Researcher: The target is a bacterial antibiotic biosynthesis monooxygenase: MIIHQREVAYSEDYEKFFQALVKAKSHLEKKFPEVSVELMYNLAGQRGWATIQTRYRSLADYERIDGEMDKDEEYVALLRSVIGDTGQLPTDQFFRVIETA

The starting minibinder is: GLEEIEKEIEEIFELVEELQEIEAEILEQVKENGRASEKLLKKAEKYIKKIAKKIRKAMKKLPKGVYALENELFYAMILMNTVEDTVENVKAAN

A model of the two together, with the target as the first chain:
């Protein structure tokens, strides 16, 4: 199990930002039902940021799906709409889930 | 004060719950008939517009730094956006 975590700053125009995130989550999960997306915003701490965690079965699945979604014009447009407003770049991290009992 | 905004948030969540019931009915019609009635889709859209307006109004009243209530309004907005996405997809497929 691999998690891709992206953190994105949002502005006062948060309505468009979260609307686009919900649409992007739905689009990805419909096209690839094996993928799950969690959308989060900070209740405390670094407010004005959202966290997107996308769960993949493997790194190979991530690479394949990422490559296919780069060609998906609707998905790319949704992601582009959420990035450019704050002057702060998104951050990306990749985690391997530690499986326990 | 804050008690008024708290009551407005309660009203917003009541409307979100009703909207989610409408969403469930829309999805059941799609499952059974391959489509949802236009009347039901329009009902959902009316709820979405009403909820969005109430959230904006409550957010404008909210003093800066009252994070607990801001968090509740964001949550209601996300729940509404989830139903809005469903409604838009069903409309496109009808």
């Amino acid at each position: 199990m691999i998690i891709h975590q992206r953190e994105v700053a949002y502005s006062e125009d948060y309505e468009k930002f979260f609307q686009a995130l919900v649409k992007a989550k739905s689009h990805l999960e419909k096209k690839f039902p094996e993928v799950s997306v969690e959308l989060m915003y900070n209740l405390a701490g670094q407010r004005g940021w959202a966290t997107i965690q996308t769960r993949y079965r493997s790194l190979a699945d991530y690479e394949r799906i990422d490559g296919e979604m780069d060609k998906d014009e609707e998905y790319v447009a949704l992601l582009r709409s959420v990035i450019g407003d704050t002057g702060q770049l998104p951050t990306d991290q990749f985690f391997r889930v530690i499986e326990t009992a | 004060g804050l008690e008024e905004i708290e009551k407005e948030i309660e009203e917003i969540f009541e409307l979100v719950e009703e909207l989610q019931e409408i969403e469930a009915e829309i999805l059941e019609q799609v499952k059974e008939n391959g489509r949802a009635s236009e009347k039901l889709l329009k009902k959902a859209e009316k709820y979405i517009k009403k909820i969005a307006k109430k959230i904006r109004k409550a957010m404008k009243k909210l003093p800066k730094g009252v994070y607990a209530l801001e968090n509740e309004l964001f949550y209601a907005m996300i729940l509404m956006n989830t139903v809005e996405d469903t409604v838009e997809n069903v409309k496109a497929a009808n």

Modeller: All structures and outcomes here are computed rather than measured, so real binding may differ.

Researcher: What is your verdict on the binder changes N33K, N71D and M77I: help, hindrance or neither?

Modeller: A large predicted hindrance. The binder's Asn71 hydrogen-bonds with target Tyr41, Leu43 and Arg47, Met77 rests against Tyr14, Glu15 and Phe18, and Asn33 has no lasting contact. The new design cannot be placed reliably. Aspartate lacks asparagine's hydrogen-bond donor, which may contribute.

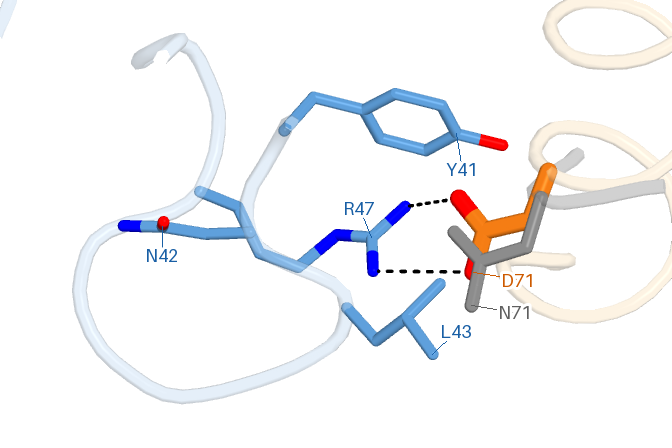
N71D beside target Tyr41, Leu43 and Arg47, with the old side chain gray, the new orange and target residues blue. In every panel, a dashed line is a polar contact in that particular model; the discussion ignores those that don't recur across predictions.

Researcher: Are F74D and I78R favourable or unfavourable?

Modeller: Strongly unfavourable, as modelled. The binder's Phe74 and Ile78 cover an aromatic patch formed by target Tyr10, Tyr14, Phe18 and Tyr41. With charges there, no convincing complex forms, probably because burying them is costly.

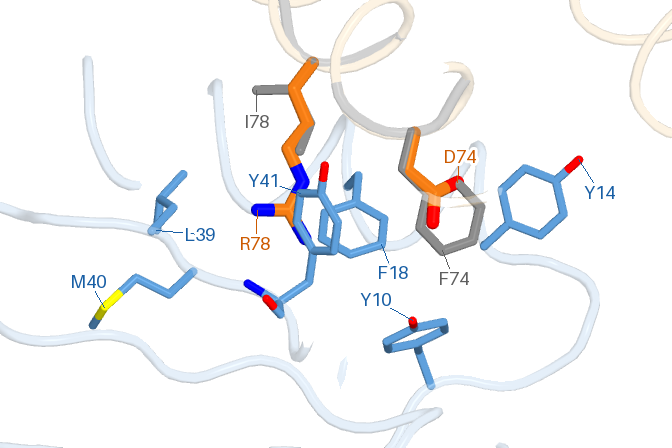
F74D and I78R overlaid on the earlier pose, near target Tyr10, Tyr14, Phe18 and Tyr41.

Researcher: Could N71L with D85N boost binding?

Modeller: No, predicted binding drops sharply, leaving the pose uncertain. Leucine cannot reproduce the side-chain hydrogen bonds of the binder's Asn71, while D85N neutralises the group that bonds to target Ser26. Either could matter.

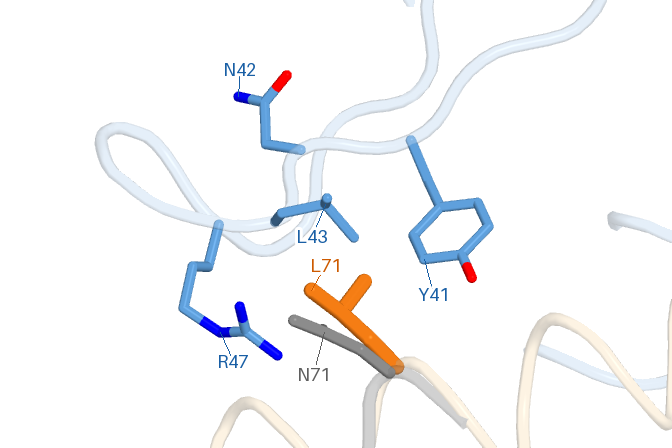
N71L overlaid on the earlier pose, near target Tyr41, Leu43 and Arg47.

Researcher: Do E84D and D85F compromise binding relative to the reference, still the starting design?

Modeller: Yes, severely in the prediction, with no dependable placement. Shortening the binder's Glu84 may break its hydrogen bond to target Gln19, and phenylalanine cannot replace the bond from Asp85 to target Ser26.

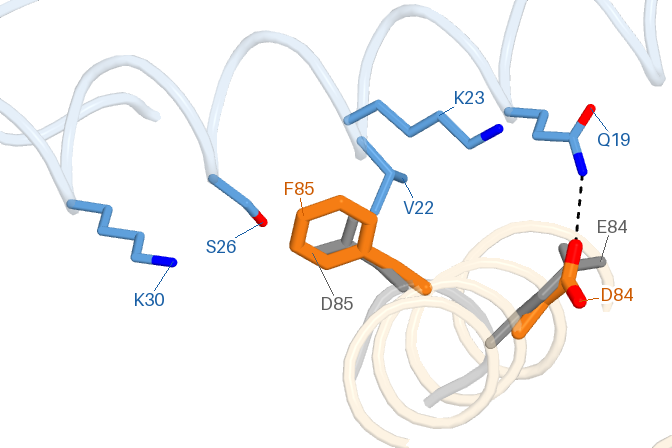
E84D and D85F near target Gln19, Val22, Lys23 and Ser26.

Researcher: How's binding affected by F74I and M77I?

Modeller: Positively, by prediction, so this becomes the reference. The binder's Ile74 keeps target Tyr14 and Tyr41 and trades Tyr10 for Phe18, while Ile77 keeps Tyr14 and Glu15 but leaves Phe18. Binder Glu70 and Asn81 gain hydrogen bonds to target Tyr14 and the Glu15 backbone, respectively, though binder Tyr75 loses its backbone bond to Tyr41. The branched side chains may let the helix seat better.

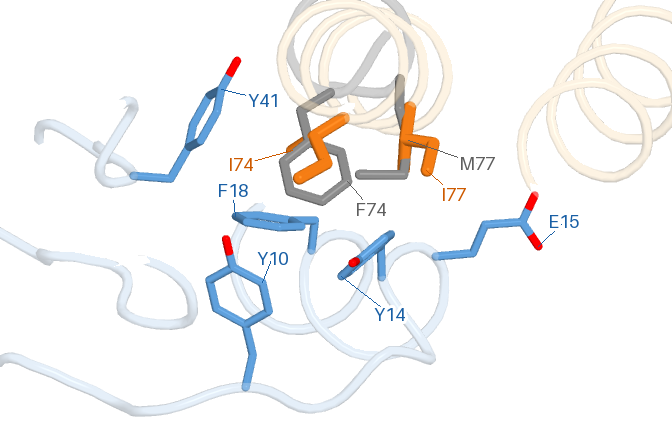
F74I and M77I near target Tyr10, Tyr14, Glu15, Phe18 and Tyr41.

Researcher: Your verdict on E70L, N71L and N81H?

Modeller: A major predicted hindrance, with no trustworthy pose. The leucines remove the binder's polar side-chain links to target Tyr14, Leu43 and Arg47, including a salt bridge. Histidine may also disturb the bond to target Glu15.

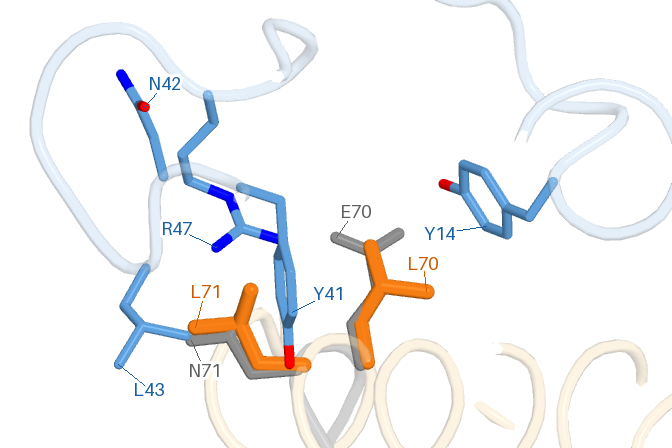
E70L and N71L overlaid on the earlier pose, near target Tyr14, Tyr41, Leu43 and Arg47.

Researcher: State whether E70D with N81L is favourable or unfavourable.

Modeller: Favourable in the prediction, and both join the reference. The binder's shorter Asp70 keeps the hydrogen bond to target Tyr14 and salt bridge to Arg47, and now also nestles against Tyr14. Binder Leu81 gives up a hydrogen bond but lies against target Glu15 and Phe18 as well as Gln19, plausibly extending the hydrophobic interface.

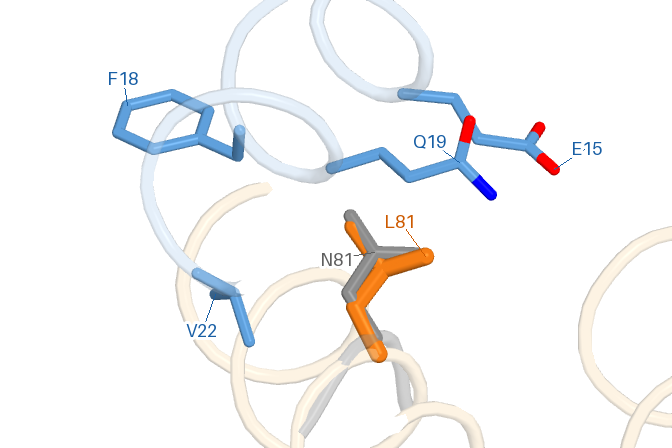
N81L near target Glu15, Phe18, Gln19 and Val22.

Researcher: Could Y67R, N71E and I74V boost binding?

Modeller: No, expect a large reduction. Binder residue 67 moves from target Arg47 to Glu12. Binder Glu71 loses the hydrogen bond to target Leu43 and forms a salt bridge with Arg47, while Asp70 loses its own. Val74 keeps isoleucine's partners, so the rearrangement around the target's loops looks the likelier cause.

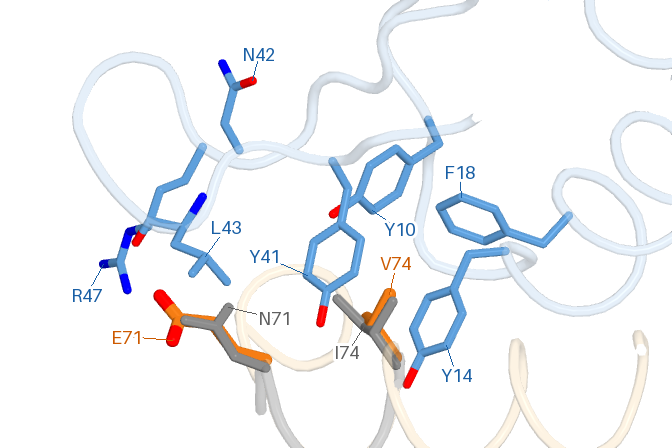
N71E and I74V near target Tyr14, Phe18, Tyr41, Leu43 and Arg47.

Researcher: Do Y67D and I74F compromise binding relative to the reference?

Modeller: Yes, heavily, and the modelled placement becomes unreliable. The binder's Tyr67 leans on target Arg47, which an aspartate could suit too. Phenylalanine may crowd the aromatic patch where Ile74 fits, but this pair cannot separate the effects.

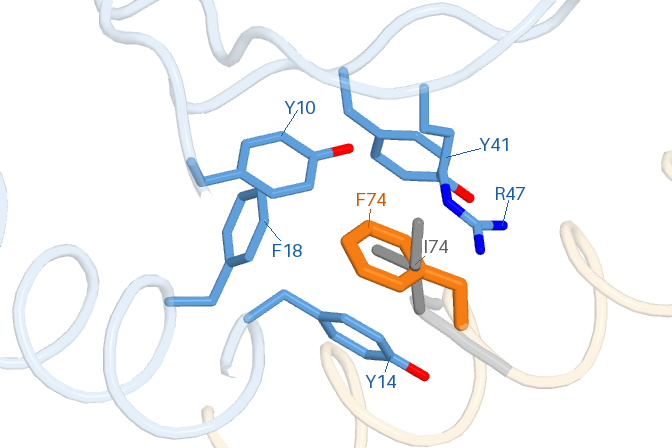
I74F near target Tyr10, Tyr14, Phe18 and Tyr41.

Researcher: How's binding affected by D70Y and L81W?

Modeller: Very negatively, with no clear complex predicted. Tyrosine removes the charge that binder Asp70 offers target Arg47, and tryptophan may be too bulky for leucine's place against target Glu15, Phe18 and Gln19.

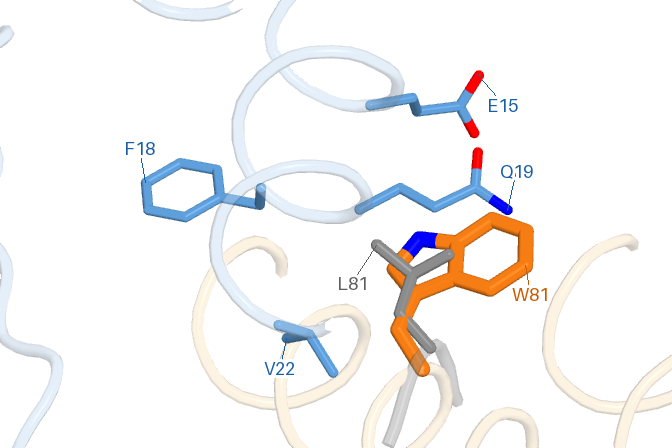
L81W near target Glu15, Phe18, Gln19 and Val22.

Researcher: Are I74V and D85M a help, a hindrance or neither?

Modeller: A large computed hindrance, leaving the pose unresolved. Valine offers the aromatic patch less surface. The binder's Asp85 touches target Val22 and hydrogen-bonds to Ser26, a bond methionine is unlikely to preserve.

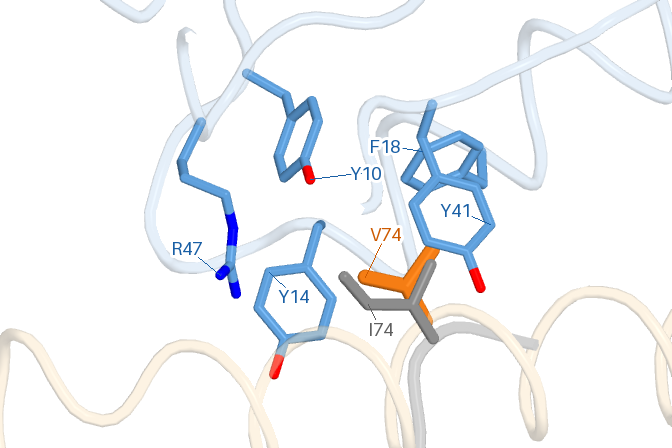
I74V near target Tyr14, Phe18 and Tyr41.

Researcher: Is I74V favourable or unfavourable when paired with E84Q?

Modeller: Unfavourable, though the predicted loss is smaller. The binder's Val74 still meets target Tyr14, Phe18 and Tyr41, and Gln84 keeps the hydrogen bond to target Gln19. The contacts don't explain the decline.

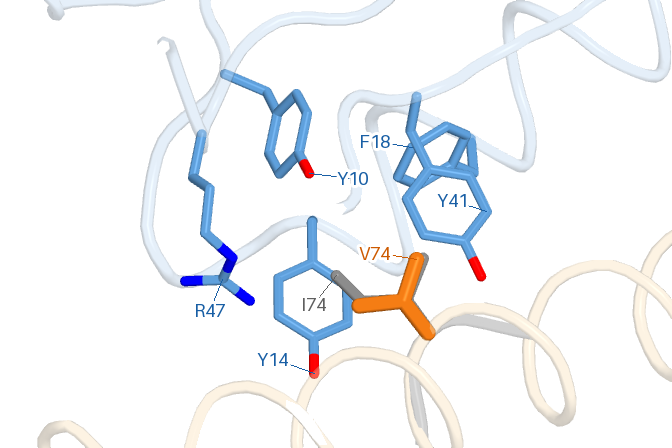
I74V among target Tyr10, Tyr14, Phe18, Tyr41 and Arg47.

Researcher: Could L15D and K49E boost binding?

Modeller: No, predicted binding stays about level, and the reference stands. These positions, on the binder's first and second helices, make no persistent target contact before or after.

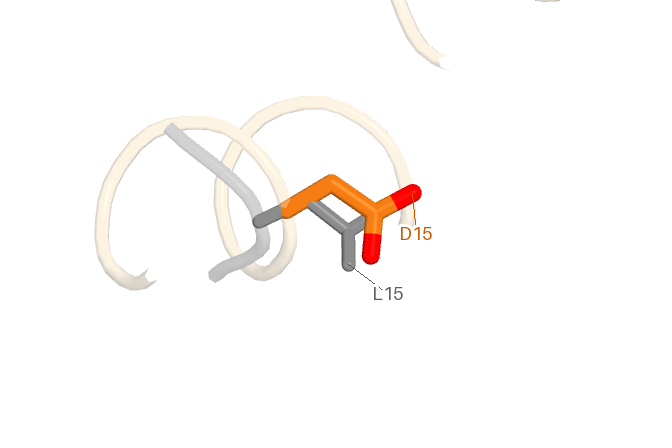
L15D, with no target residue close enough to draw.

Researcher: Do M59I, E84T and D85N compromise binding?

Modeller: Yes, greatly, with no credible pose predicted. In the reference, binder Met59 touches target Tyr14, while Glu84 and Asp85 hydrogen-bond to target Gln19 and Ser26. Shorter reach or lost charge could be responsible.

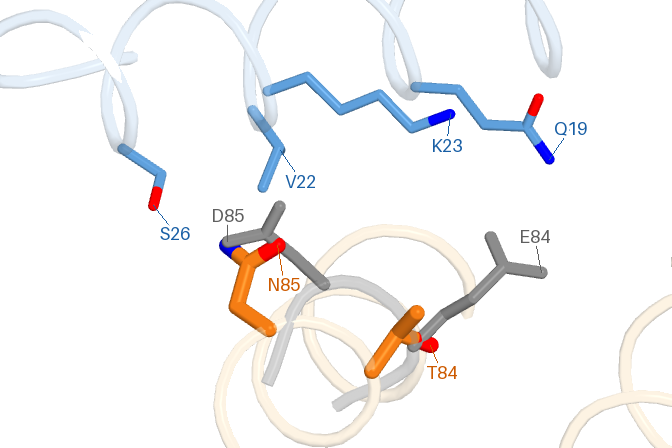
E84T and D85N near target Gln19, Val22, Lys23 and Ser26.

Researcher: How's binding affected by I74F and E84D?

Modeller: Very negatively in the prediction, and the binder's placement is doubtful. A larger ring may fit the aromatic patch less well than Ile74, while the shorter acid may fall short of target Gln19.

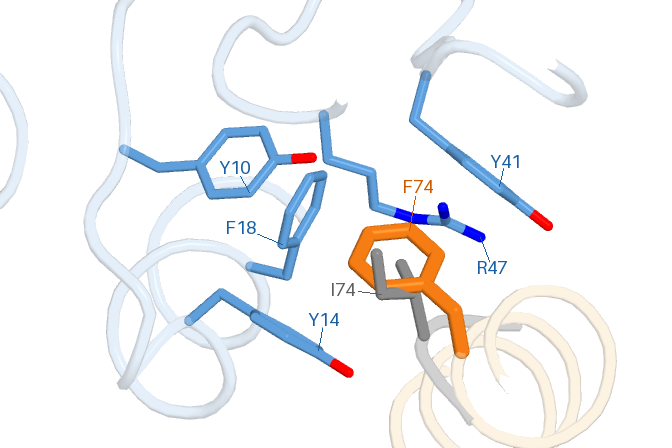
I74F beside target Tyr14, Phe18 and Tyr41.

Researcher: And your verdict on D70E with I74F?

Modeller: A predicted hindrance. The binder's Glu70 retains the salt bridge to target Arg47 but loses its hold on Tyr14, while Phe74 meets the same aromatics as isoleucine. Glutamate does reach Tyr14 in an earlier design with Ile74, so these positions may be coupled.

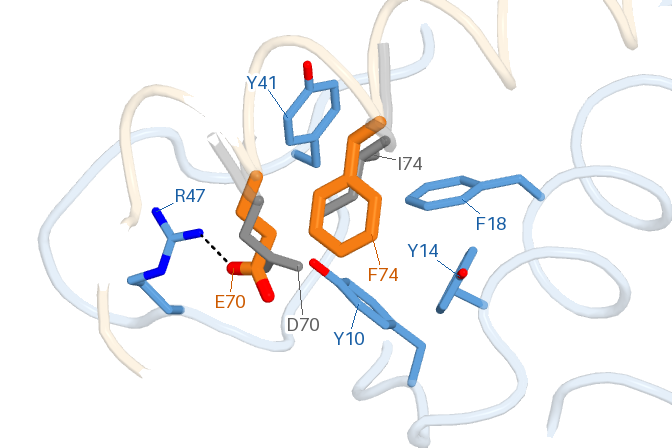
D70E and I74F near target Tyr14, Phe18, Tyr41 and Arg47.

Researcher: State whether L15D, Y67D and M80R are favourable or unfavourable.

Modeller: Favourable, as modelled, and all are carried forward. The binder's Asp67 stays against target Arg47 and adds a salt bridge. Binder Arg80 forms another with target Glu15, which methionine only grazes. These plausibly outweigh the lost links from binder Arg56 to Glu15 and binder Glu84 to Gln19. Asp15 makes no stable target contact. The gain also suggests that I74F is the problem in its earlier pairing with Y67D.

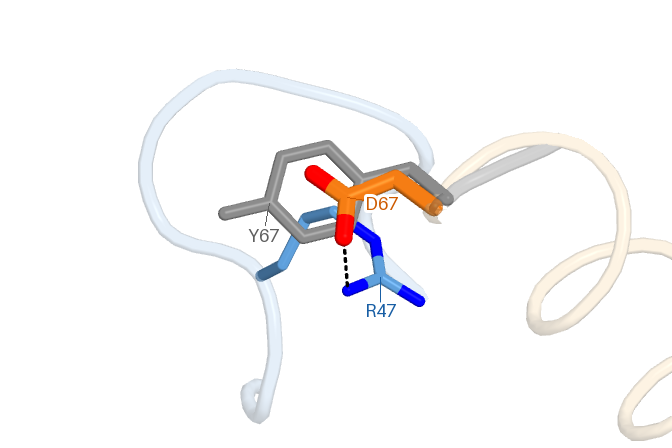
Y67D beside target Arg47.

Researcher: Which design is best overall?

Modeller: That one, predicted to bind far better than the start, with a confidently modelled interface. It carries L15D, Y67D, E70D, F74I, M77I, M80R and N81L: GLEEIEKEIEEIFEDVEELQEIEAEILEQVKENGRASEKLLKKAEKYIKKIAKKIRKAMKKLPKGVDALDNELIYAIILRLTVEDTVENVKAAN

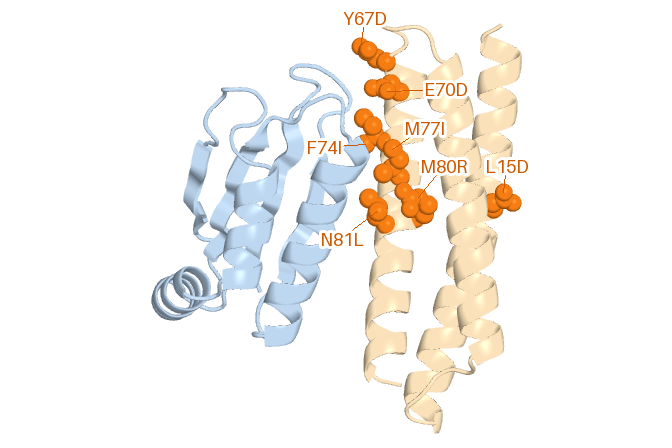
The final complex, with the target pale blue, the binder pale orange and side chains that differ from the start as orange spheres.

Researcher: What does this target want from a binder?

Modeller: The predictions favour a hydrophobic stripe along the binder's third helix, with Ile74, Ile77, Ile78 and Leu81 covering target Tyr14, Phe18 and Tyr41, supported by Met59 from the second helix.

Around it they favour matched polar groups. Binder Asp67 and Asp70 pair with target Arg47, and Asn71 hydrogen-bonds to target Tyr41, Leu43 and Arg47. Further along, binder Arg80, Asp85 and Glu88 meet target Glu15, Ser26 and Lys23, respectively.

They disfavour designs with charges in the stripe, phenylalanine or valine in place of Ile74, large aromatics at 70 and 81, or replacements for Asn71, Glu84 or Asp85. Because the changes come in groups, each single-position preference remains an inference.